# Antibody variants against a Burkholderia nuclear transport factor 2 family protein

The target was a nuclear transport factor 2 family protein from Burkholderia.

Target sequence: MVSSSDALYTRQVDTYLKALERGDVAAICALFTPDARIYSPFLGWMQPKPFFDKVDAASGQSRITPIDICVSTTGARRATGYFVYDWGLKDGSAVQFECVDVFEFDDSGLIERMVIVYDTHPVRSAVGDKYA

Starting antibody Fv, numbered sequentially along its heavy (H:) and light (L:) chains: VH: QVQLVQSGAEVKKPGASVKVSCKGSGYTFTNSYIHWVRQAPGQRLEWIGEIFVEYRSPKYNQKFKGRVTLTVDISASTAYMELSSLRSEDTAVYYCARTDAEYYYPGMDIWGQGTLVTVSS VL: DVVMTQSPLSLPVTPGEPASISCRSSQSSNPLAISRRYNWYLQKPGQSPQLLIYGMSNRASGVPDRFSGSGSGTDFTLKISRVEAEDVGVYYCMQSFLFPETFGQGTKVEIK

In silico complex, binder last:
């Protein structure tokens, strides 16, 4: 059963993914609370604007293929976006990975916390395998 | 009725530029991508690029790097493709086509009628 | 660029009989992106292309149920269960999972 709050959260995730694909840092940041935090596997915890400024600075043309948007079964103000990210870099190369973003929302539907989850295995070949 | 209507045929000399228009009607123009696709005589379809109308955000096939510019005039519900430094190999029918941004990847479901651009000395 | 290779390039058909068109991509990608971003188009004589199948297997609005699409990995198929005279034209497969978007060479279907 999808509640009206869950419908709001899924719309916010969809808006985020579309803005991310276009590289619209201002539109992305408008979805976050002032005190929001983002966890990135390679950058750790960051505030939204510095994080997305780094993403924008590294990015060329990107494509995002949404797979699903899921809502919480626990009643938490949480949703996930599951997608394939074809991340184009400024040098014209691209890195493709599956990504799951976990979003936690305040009462108004702004994002107060986001955790980015993806498989680091493809990226580790560029930086070496620490288990070698 | 959802439509894309393109400007008429053009004859150009090598080295010139051409600007083809594509006017949309019957749907929310800003909530769409406009793609440009060409077809040289007897050849396959070739994707030139796309533009997300609301943000005026183009993406290009790198084969055309530096020669193609995609723009939109939202108030006129019209998209434009400009191709410069024309060569005889650019002789083709140029199509615009939309994808509806409301749906995840519904394909190019509406196509313009095509604009023949002939490049000859 | 992803090269899309169609087979056959010419397909003479008898009305009422089935037809099948194959398409192979030169590169694979994430299966979930692939399943969302393969399309088939039909260009009837003298007309603009029209969307036939999107997302590998979904028929576009107004497309008869005799058309079906399927595929996995790099191999994709369009089937027409019973060909009709109005089905003549050139069929193109197309991928949009990697830049640039690319089309196959086309398969010309005509009545023999």
């Amino acid at each position: 059963m999808v509640s009206s709050s869950d419908a709001l959260y899924t719309r916010q995730v969809d808006t985020y993914l579309k803005a991310l694909e276009r590289g619209d840092v201002a539109a992305i940041c408008a979805l976050f609370t002032p005190d929001a935090r983002i966890y990135s596997p390679f950058l750790g915890w960051m505030q939204p604007k510095p994080f997305f400024d780094k993403v924008d600075a590294a990015s060329g043309q990107s494509r995002i293929t949404p797979i699903d948007i899921c809502v919480s079964t626990t009643g938490a103000r949480r949703a996930t976006g599951y997608f394939v990210y074809d991340w184009g870099l400024k040098d014209g190369s691209a890195v493709q990975f599956e990504c799951v973003d976990v979003f936690e929302f305040d009462d108004s539907g702004l994002i107060e916390r986001m955790v980015i989850v993806y498989d680091t295995h493809p990226v580790r070949s560029a930086v070496g395998d620490k288990y070698a | 009725q959802v439509q894309l209507v393109q400007s008429g045929a053009e004859v150009k000399k090598p080295g010139a530029s051409v600007k083809v228009s594509c006017k949309g009607s019957g749907y929310t123009f800003t909530n769409s991508y406009i793609h440009w696709v060409r077809q040289a005589p007897g050849q396959r379809l070739e994707w030139i690029g796309e533009i997300f109308v609301e943000y005026r955000s183009p993406k290009y096939n790198q084969k055309f790097k530096g020669r193609v510019t995609l723009t939109v005039d939202i108030s006129a519900s019209t998209a434009y493709m400009e191709l410069s430094s024309l060569r005889s190999e650019d002789t083709a029918v140029y199509y615009c086509a939309r994808t509806d941004a409301e749906y995840y990847y519904p394909g190019m479901d509406i196509w313009g009628q095509g604009t023949l651009v002939t490049v000859s000395s | 660029d992803v090269v899309m290779t169609q087979s056959p390039l010419s397909l003479p058909v008898t009305p009422g009989e089935p037809a099948s068109i194959s398409c192979r991509s030169s590169q694979s990608s994430n299966p979930l992106a692939i399943s969302r971003r393969y399309n088939w188009y039909l260009q009837k004589p003298g007309q603009s292309p029209q969307l036939l199948i999107y997302g590998m297997s979904n028929r576009a609005s107004g497309v008869p149920d005799r058309f079906s699409g399927s595929g996995s990995g790099t191999d994709f198929t369009l089937k027409i269960s019973r060909v009709e005279a109005e089905d003549v034209g050139v069929y193109y497969c197309m991928q949009s999972f990697l830049f640039p978007e690319t089309f196959g060479q086309g398969t010309k279907v005509e009545i023999k």

All structures and binding effects here were computed, not measured.

## L:A33Q

With L:A33Q, predicted association with the target deteriorated sharply. The alanine had rested against target T65 and V84 (target residues carry no prefix). The variant could not be placed reliably, perhaps because glutamine was too long for that space. The starting design remained the current lead.

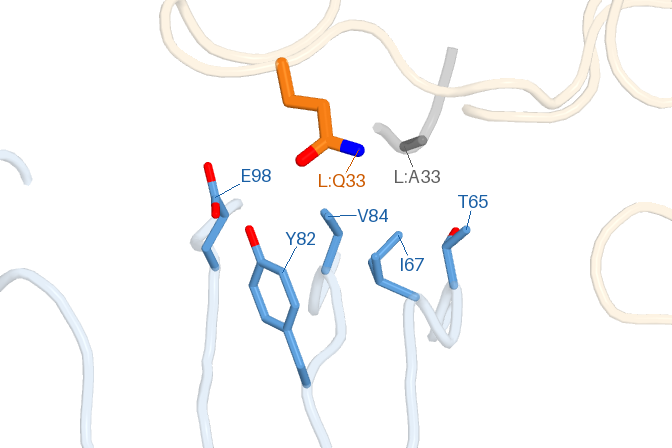
L:A33Q laid onto the earlier pose near T65, I67, Y82, V84 and E98, with the old side chain gray, the new one orange and target residues blue. Throughout, dashed lines are the polar contacts of just the one model drawn; only those that persist from model to model count as bonds in the text.

## H:Y105D + L:F97E

Predicted affinity fell steeply following H:Y105D + L:F97E. H:Y105 had lain against T65 and P66, while L:F97 grazed D86. No dependable pose emerged. Losing aromatic packing or bringing an acid near D86 could each have hurt.

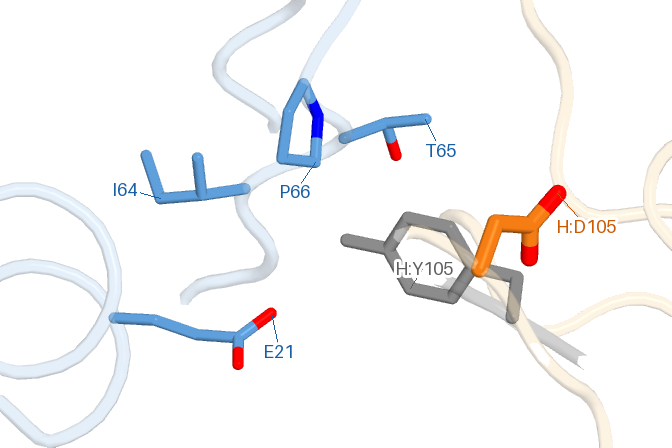
H:Y105D with target E21, I64, T65 and P66.

## H:A101S + L:N30F

There was reason to expect much stronger binding from H:A101S + L:N30F, which became the current lead. H:S101 kept alanine's backbone hydrogen bond to K18. L:N30 had touched V84 and E98 and hydrogen-bonded to Q96 and E98. Phenylalanine gave up those bonds but spread across V84, Q96, F97 and E98. Broader coverage of the strands plausibly drove the gain, though neither mutation was tested alone.

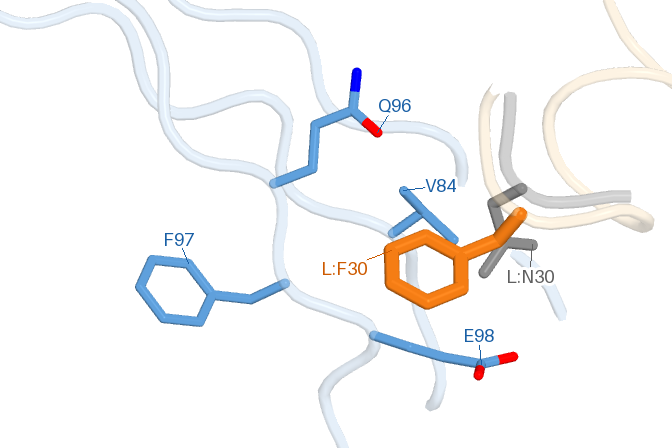
L:N30F with target V84, Q96, F97 and E98.

## L:R37G + L:S96D

Swapping in L:R37G + L:S96D was predicted to leave a far weaker binder. Despite sharing R63's charge, L:R37 had packed against it and T65, hydrogen-bonding to T65 and the I64 backbone. L:S96 had only brushed R63. The variant's placement was uncertain, but glycine has no side chain to replace arginine's contacts.

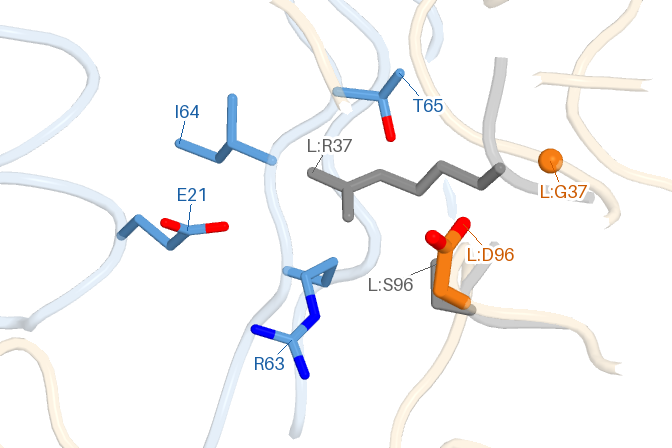
L:R37G + L:S96D laid onto the earlier pose, with target E21, R63, I64 and T65.

## L:F30L

With L:F30L, modelled association seemed to hold. Leucine covered the same four residues as phenylalanine, although L:S29 lost its hydrogen bond to Q96. This suggested that hydrophobic bulk mattered more than aromaticity. The current lead kept phenylalanine.

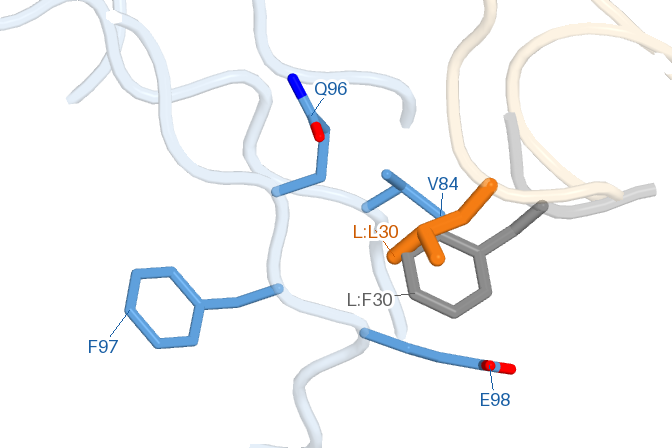
L:F30L with target V84, Q96, F97 and E98.

## H:Y55N + H:Y105D

Against the current lead, computed affinity decreased following H:Y55N + H:Y105D. H:N55 still met R22, as tyrosine had. H:Y105 had skimmed P66 and I67, whereas aspartate found no lasting contact. Asparagine probably offered arginine less surface than a ring did, but either mutation could have been responsible.

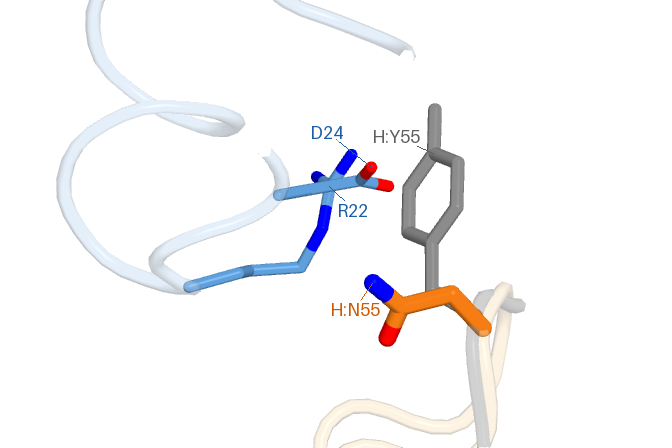
H:Y55N with target R22 and D24.

## L:R36F + L:L98Y

L:R36F + L:L98Y was expected to make binding much weaker. L:R36 had leaned on I67 and hydrogen-bonded to the P66 and I67 backbone. Phenylalanine lay across T65, P66 and I67 but could donate no such bonds, a likely cost. L:Y98 pressed on Q96, where leucine had only grazed D86 and Q96, and L:S29 lost its bond to Q96.

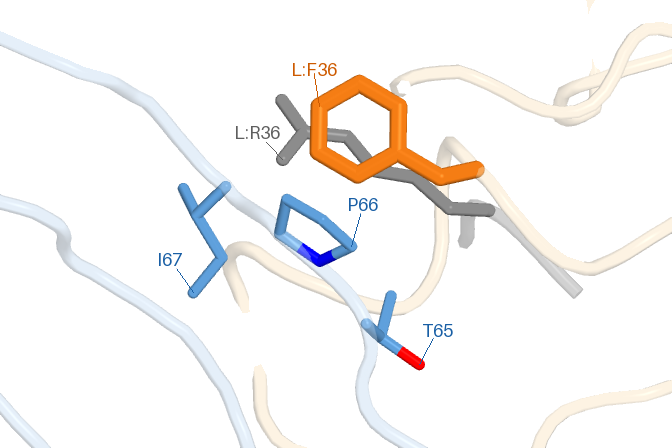
L:R36F with target T65, P66 and I67.

## H:K59H + H:Y104R

Introducing H:K59H + H:Y104R gave a stronger predicted binder, which became the current lead. Histidine kept lysine's contact with Q61 but lost its E21 packing and its bonds to the E21 and S62 backbone. H:Y104 had bonded to D14 and rested on P66, while arginine merely brushed I67.

Those losses did not explain the gain, which may have arisen elsewhere. H:E102 formed a salt bridge with K18, despite nearing the like-charged D14, and the L:S28 backbone bonded to Q96, although H:S101 lost its bond to K18.

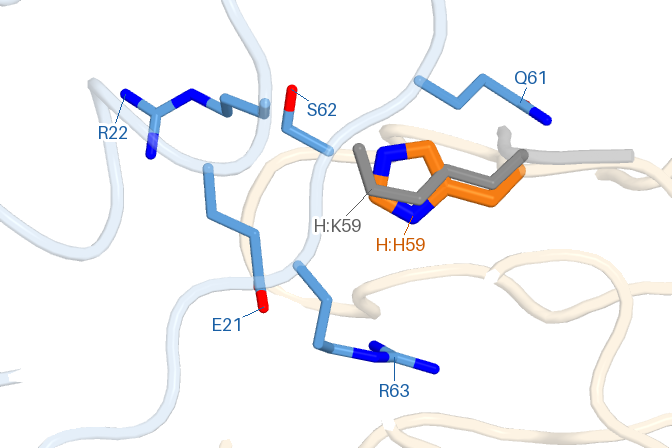
H:K59H with target E21, R22, Q61, S62 and R63.

## L:S28T + L:F99P

With L:S28T + L:F99P, predicted association worsened greatly. The L:S28 backbone had bonded to Q96, and L:F99 had covered Q61, S62 and R63. The new complex had no trustworthy arrangement. Proline seemed the likelier cause, since it removes the aromatic surface and constrains the loop.

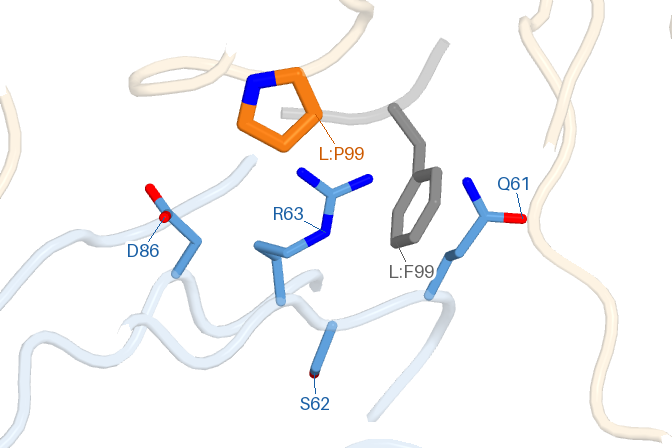
L:F99P with target Q61, S62, R63 and D86.

## H:Y55Q + L:F99H

Modelled affinity dropped far below the current lead's following H:Y55Q + L:F99H. H:Q55 stayed against R22, but L:H99 reached only Q61, giving up S62 and R63. H:Y33 also lost its hydrogen bond to E21. Smaller, more polar side chains may have packed less well at both sites.

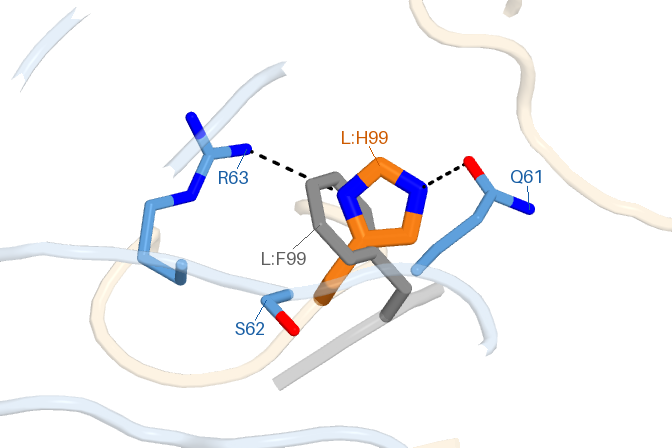
L:F99H with target Q61, S62 and R63.

## L:F30Y + L:R37Y

There was reason to expect far weaker binding from L:F30Y + L:R37Y, and its pose was unresolved. L:Y37 probably could not reproduce arginine's bonds to I64 and T65, while L:Y30 added a hydroxyl to a ring that had fitted against V84 and Q96 through E98. Their effects could not be separated.

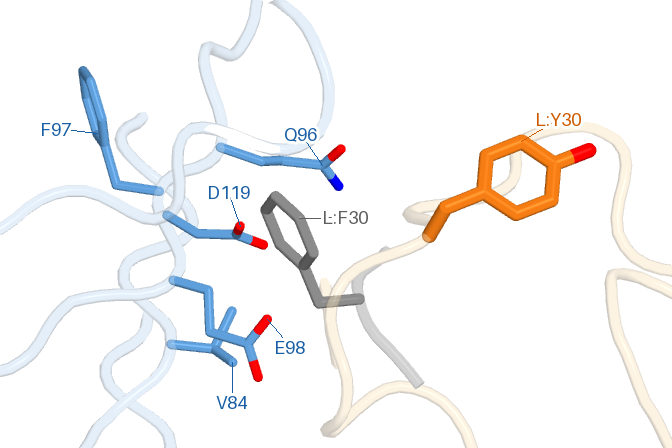
L:F30Y laid onto the earlier pose, with target V84, Q96, F97, E98 and D119.

## H:H59K

Swapping in H:H59K was predicted to leave a stronger binder, and it became the current lead. The restored lysine traded histidine's Q61 packing for hydrogen bonds to the E21 and S62 backbone, which suit a long, flexible donor. H:S101 regained its bond to K18, and several light-chain contacts rearranged.

Only H:Y104R now distinguished this design from the H:A101S + L:N30F variant, so the two successive gains pointed to that arginine as beneficial.

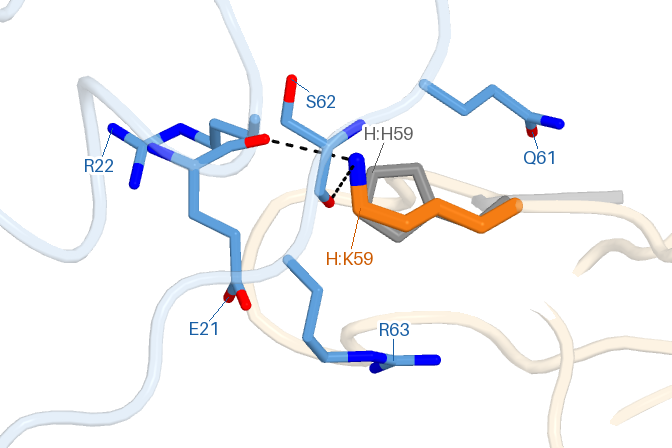
H:H59K with target E21, R22, Q61, S62 and R63.

## H:F52E + H:R104V

With H:F52E + H:R104V, computed association deteriorated badly. H:F52 had packed against K18, whereas glutamate scarcely reached R22. H:R104 had skimmed D14, P66, I67 and I69, and valine only grazed T65 and P66. The pose shifted, and K18 also lost its bonds to H:S101 and H:E102, suggesting a loosened grip on the helix.

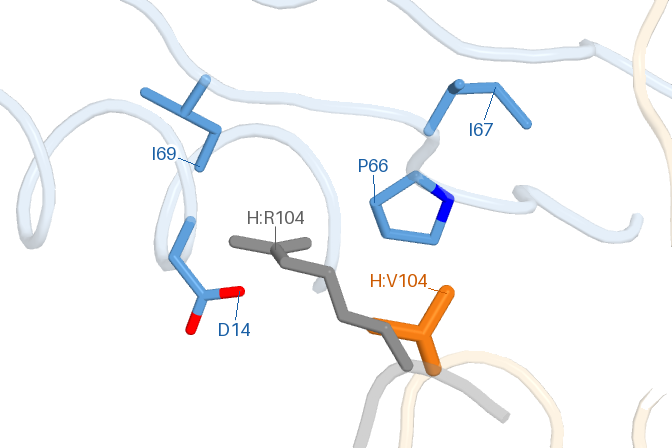
H:R104V with target D14, P66, I67 and I69.

## H:S101W + H:R104I

Predicted affinity decreased sharply following H:S101W + H:R104I. Tryptophan replaced the backbone bond to K18 with packing, and isoleucine kept none of arginine's light contacts. The salt bridge from H:E102 to K18 vanished again, hinting that H:R104 helped position the loop.

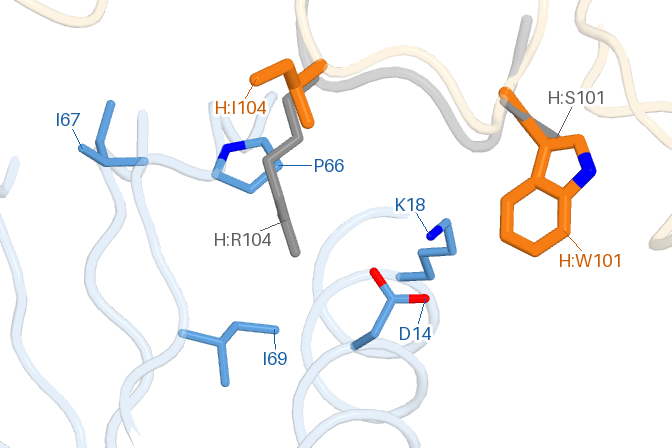
H:S101W + H:R104I with target D14, K18, P66, I67 and I69.

## H:Y55R + L:F30H

Much weaker binding was expected from H:Y55R + L:F30H. H:R55 kept the R22 contact and gained a salt bridge to D24, but set a positive charge beside R22. L:H30 hydrogen-bonded to E98 and retained V84, yet let go of Q96 and F97. Repulsion, reduced packing or both apparently outweighed the new polar bonds.

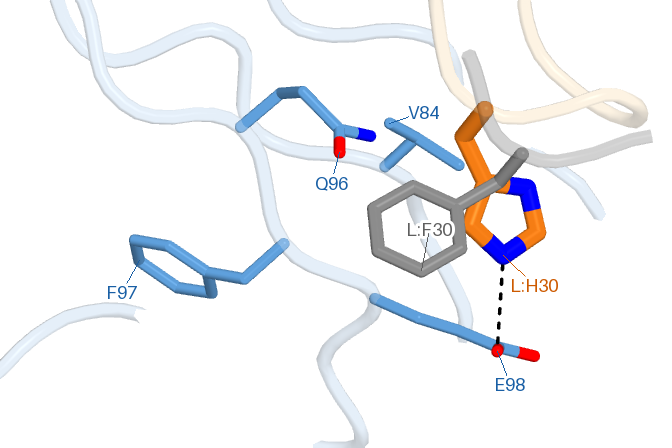
L:F30H with target V84, Q96, F97 and E98.

## L:A33V

Substituting L:A33V left a weaker predicted binder. Valine touched T65 and V84 as alanine had, and two hydrogen bonds to Q96 appeared elsewhere. However, L:R36 came off T65, and H:S101 and H:E102 lost their bonds to K18. As with glutamine, extra bulk may have disturbed the fit.

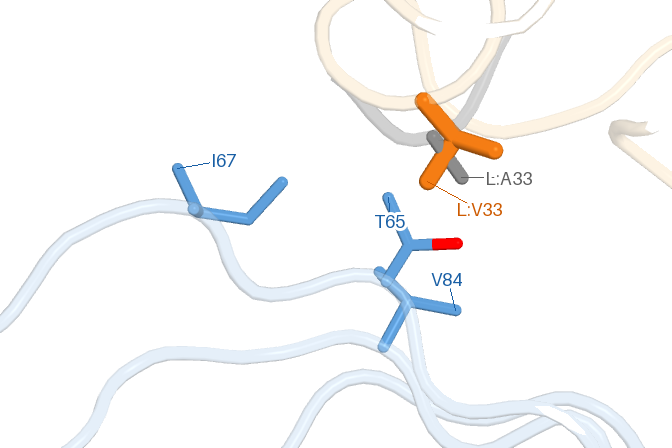
L:A33V with target T65, I67 and V84.

## The final design

The best design overall was the H:H59K variant, which differed from the start by H:A101S + H:Y104R + L:N30F. It was predicted to bind far better than the start, with a confidently modelled interface.

Final sequence: VH: QVQLVQSGAEVKKPGASVKVSCKGSGYTFTNSYIHWVRQAPGQRLEWIGEIFVEYRSPKYNQKFKGRVTLTVDISASTAYMELSSLRSEDTAVYYCARTDSEYRYPGMDIWGQGTLVTVSS VL: DVVMTQSPLSLPVTPGEPASISCRSSQSSFPLAISRRYNWYLQKPGQSPQLLIYGMSNRASGVPDRFSGSGSGTDFTLKISRVEAEDVGVYYCMQSFLFPETFGQGTKVEIK

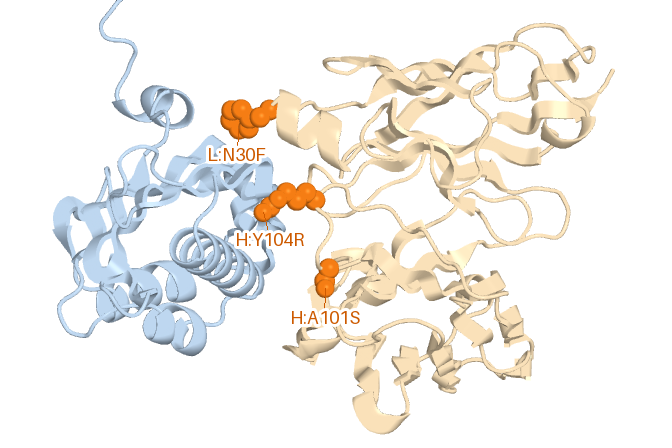
The final complex, with the target pale blue, the binder pale orange and side chains differing from the start as orange spheres.

## What this target wants

Along the target's strands, the predictions favored a hydrophobic residue, L:F30 or L:L30, over V84 and Q96 through E98, with small L:A33 against T65 and V84 and aromatic L:F99 at Q61. L:R36 and L:R37 supplied hydrogen bonds to the target backbone, while H:E50 and L:E101 paired with R63.

Near the helix, they favored aromatic H:F52 and H:Y55 against K18 and R22, and H:K59 linking the E21 and S62 backbone. Small H:S101 and acidic H:E102 held K18, perhaps supported by H:R104.

The predictions argued against enlarging L:A33, replacing those arginines with uncharged residues, or exchanging interface rings for polar side chains or proline. Most of those changes came in pairs, so their individual costs remained uncertain.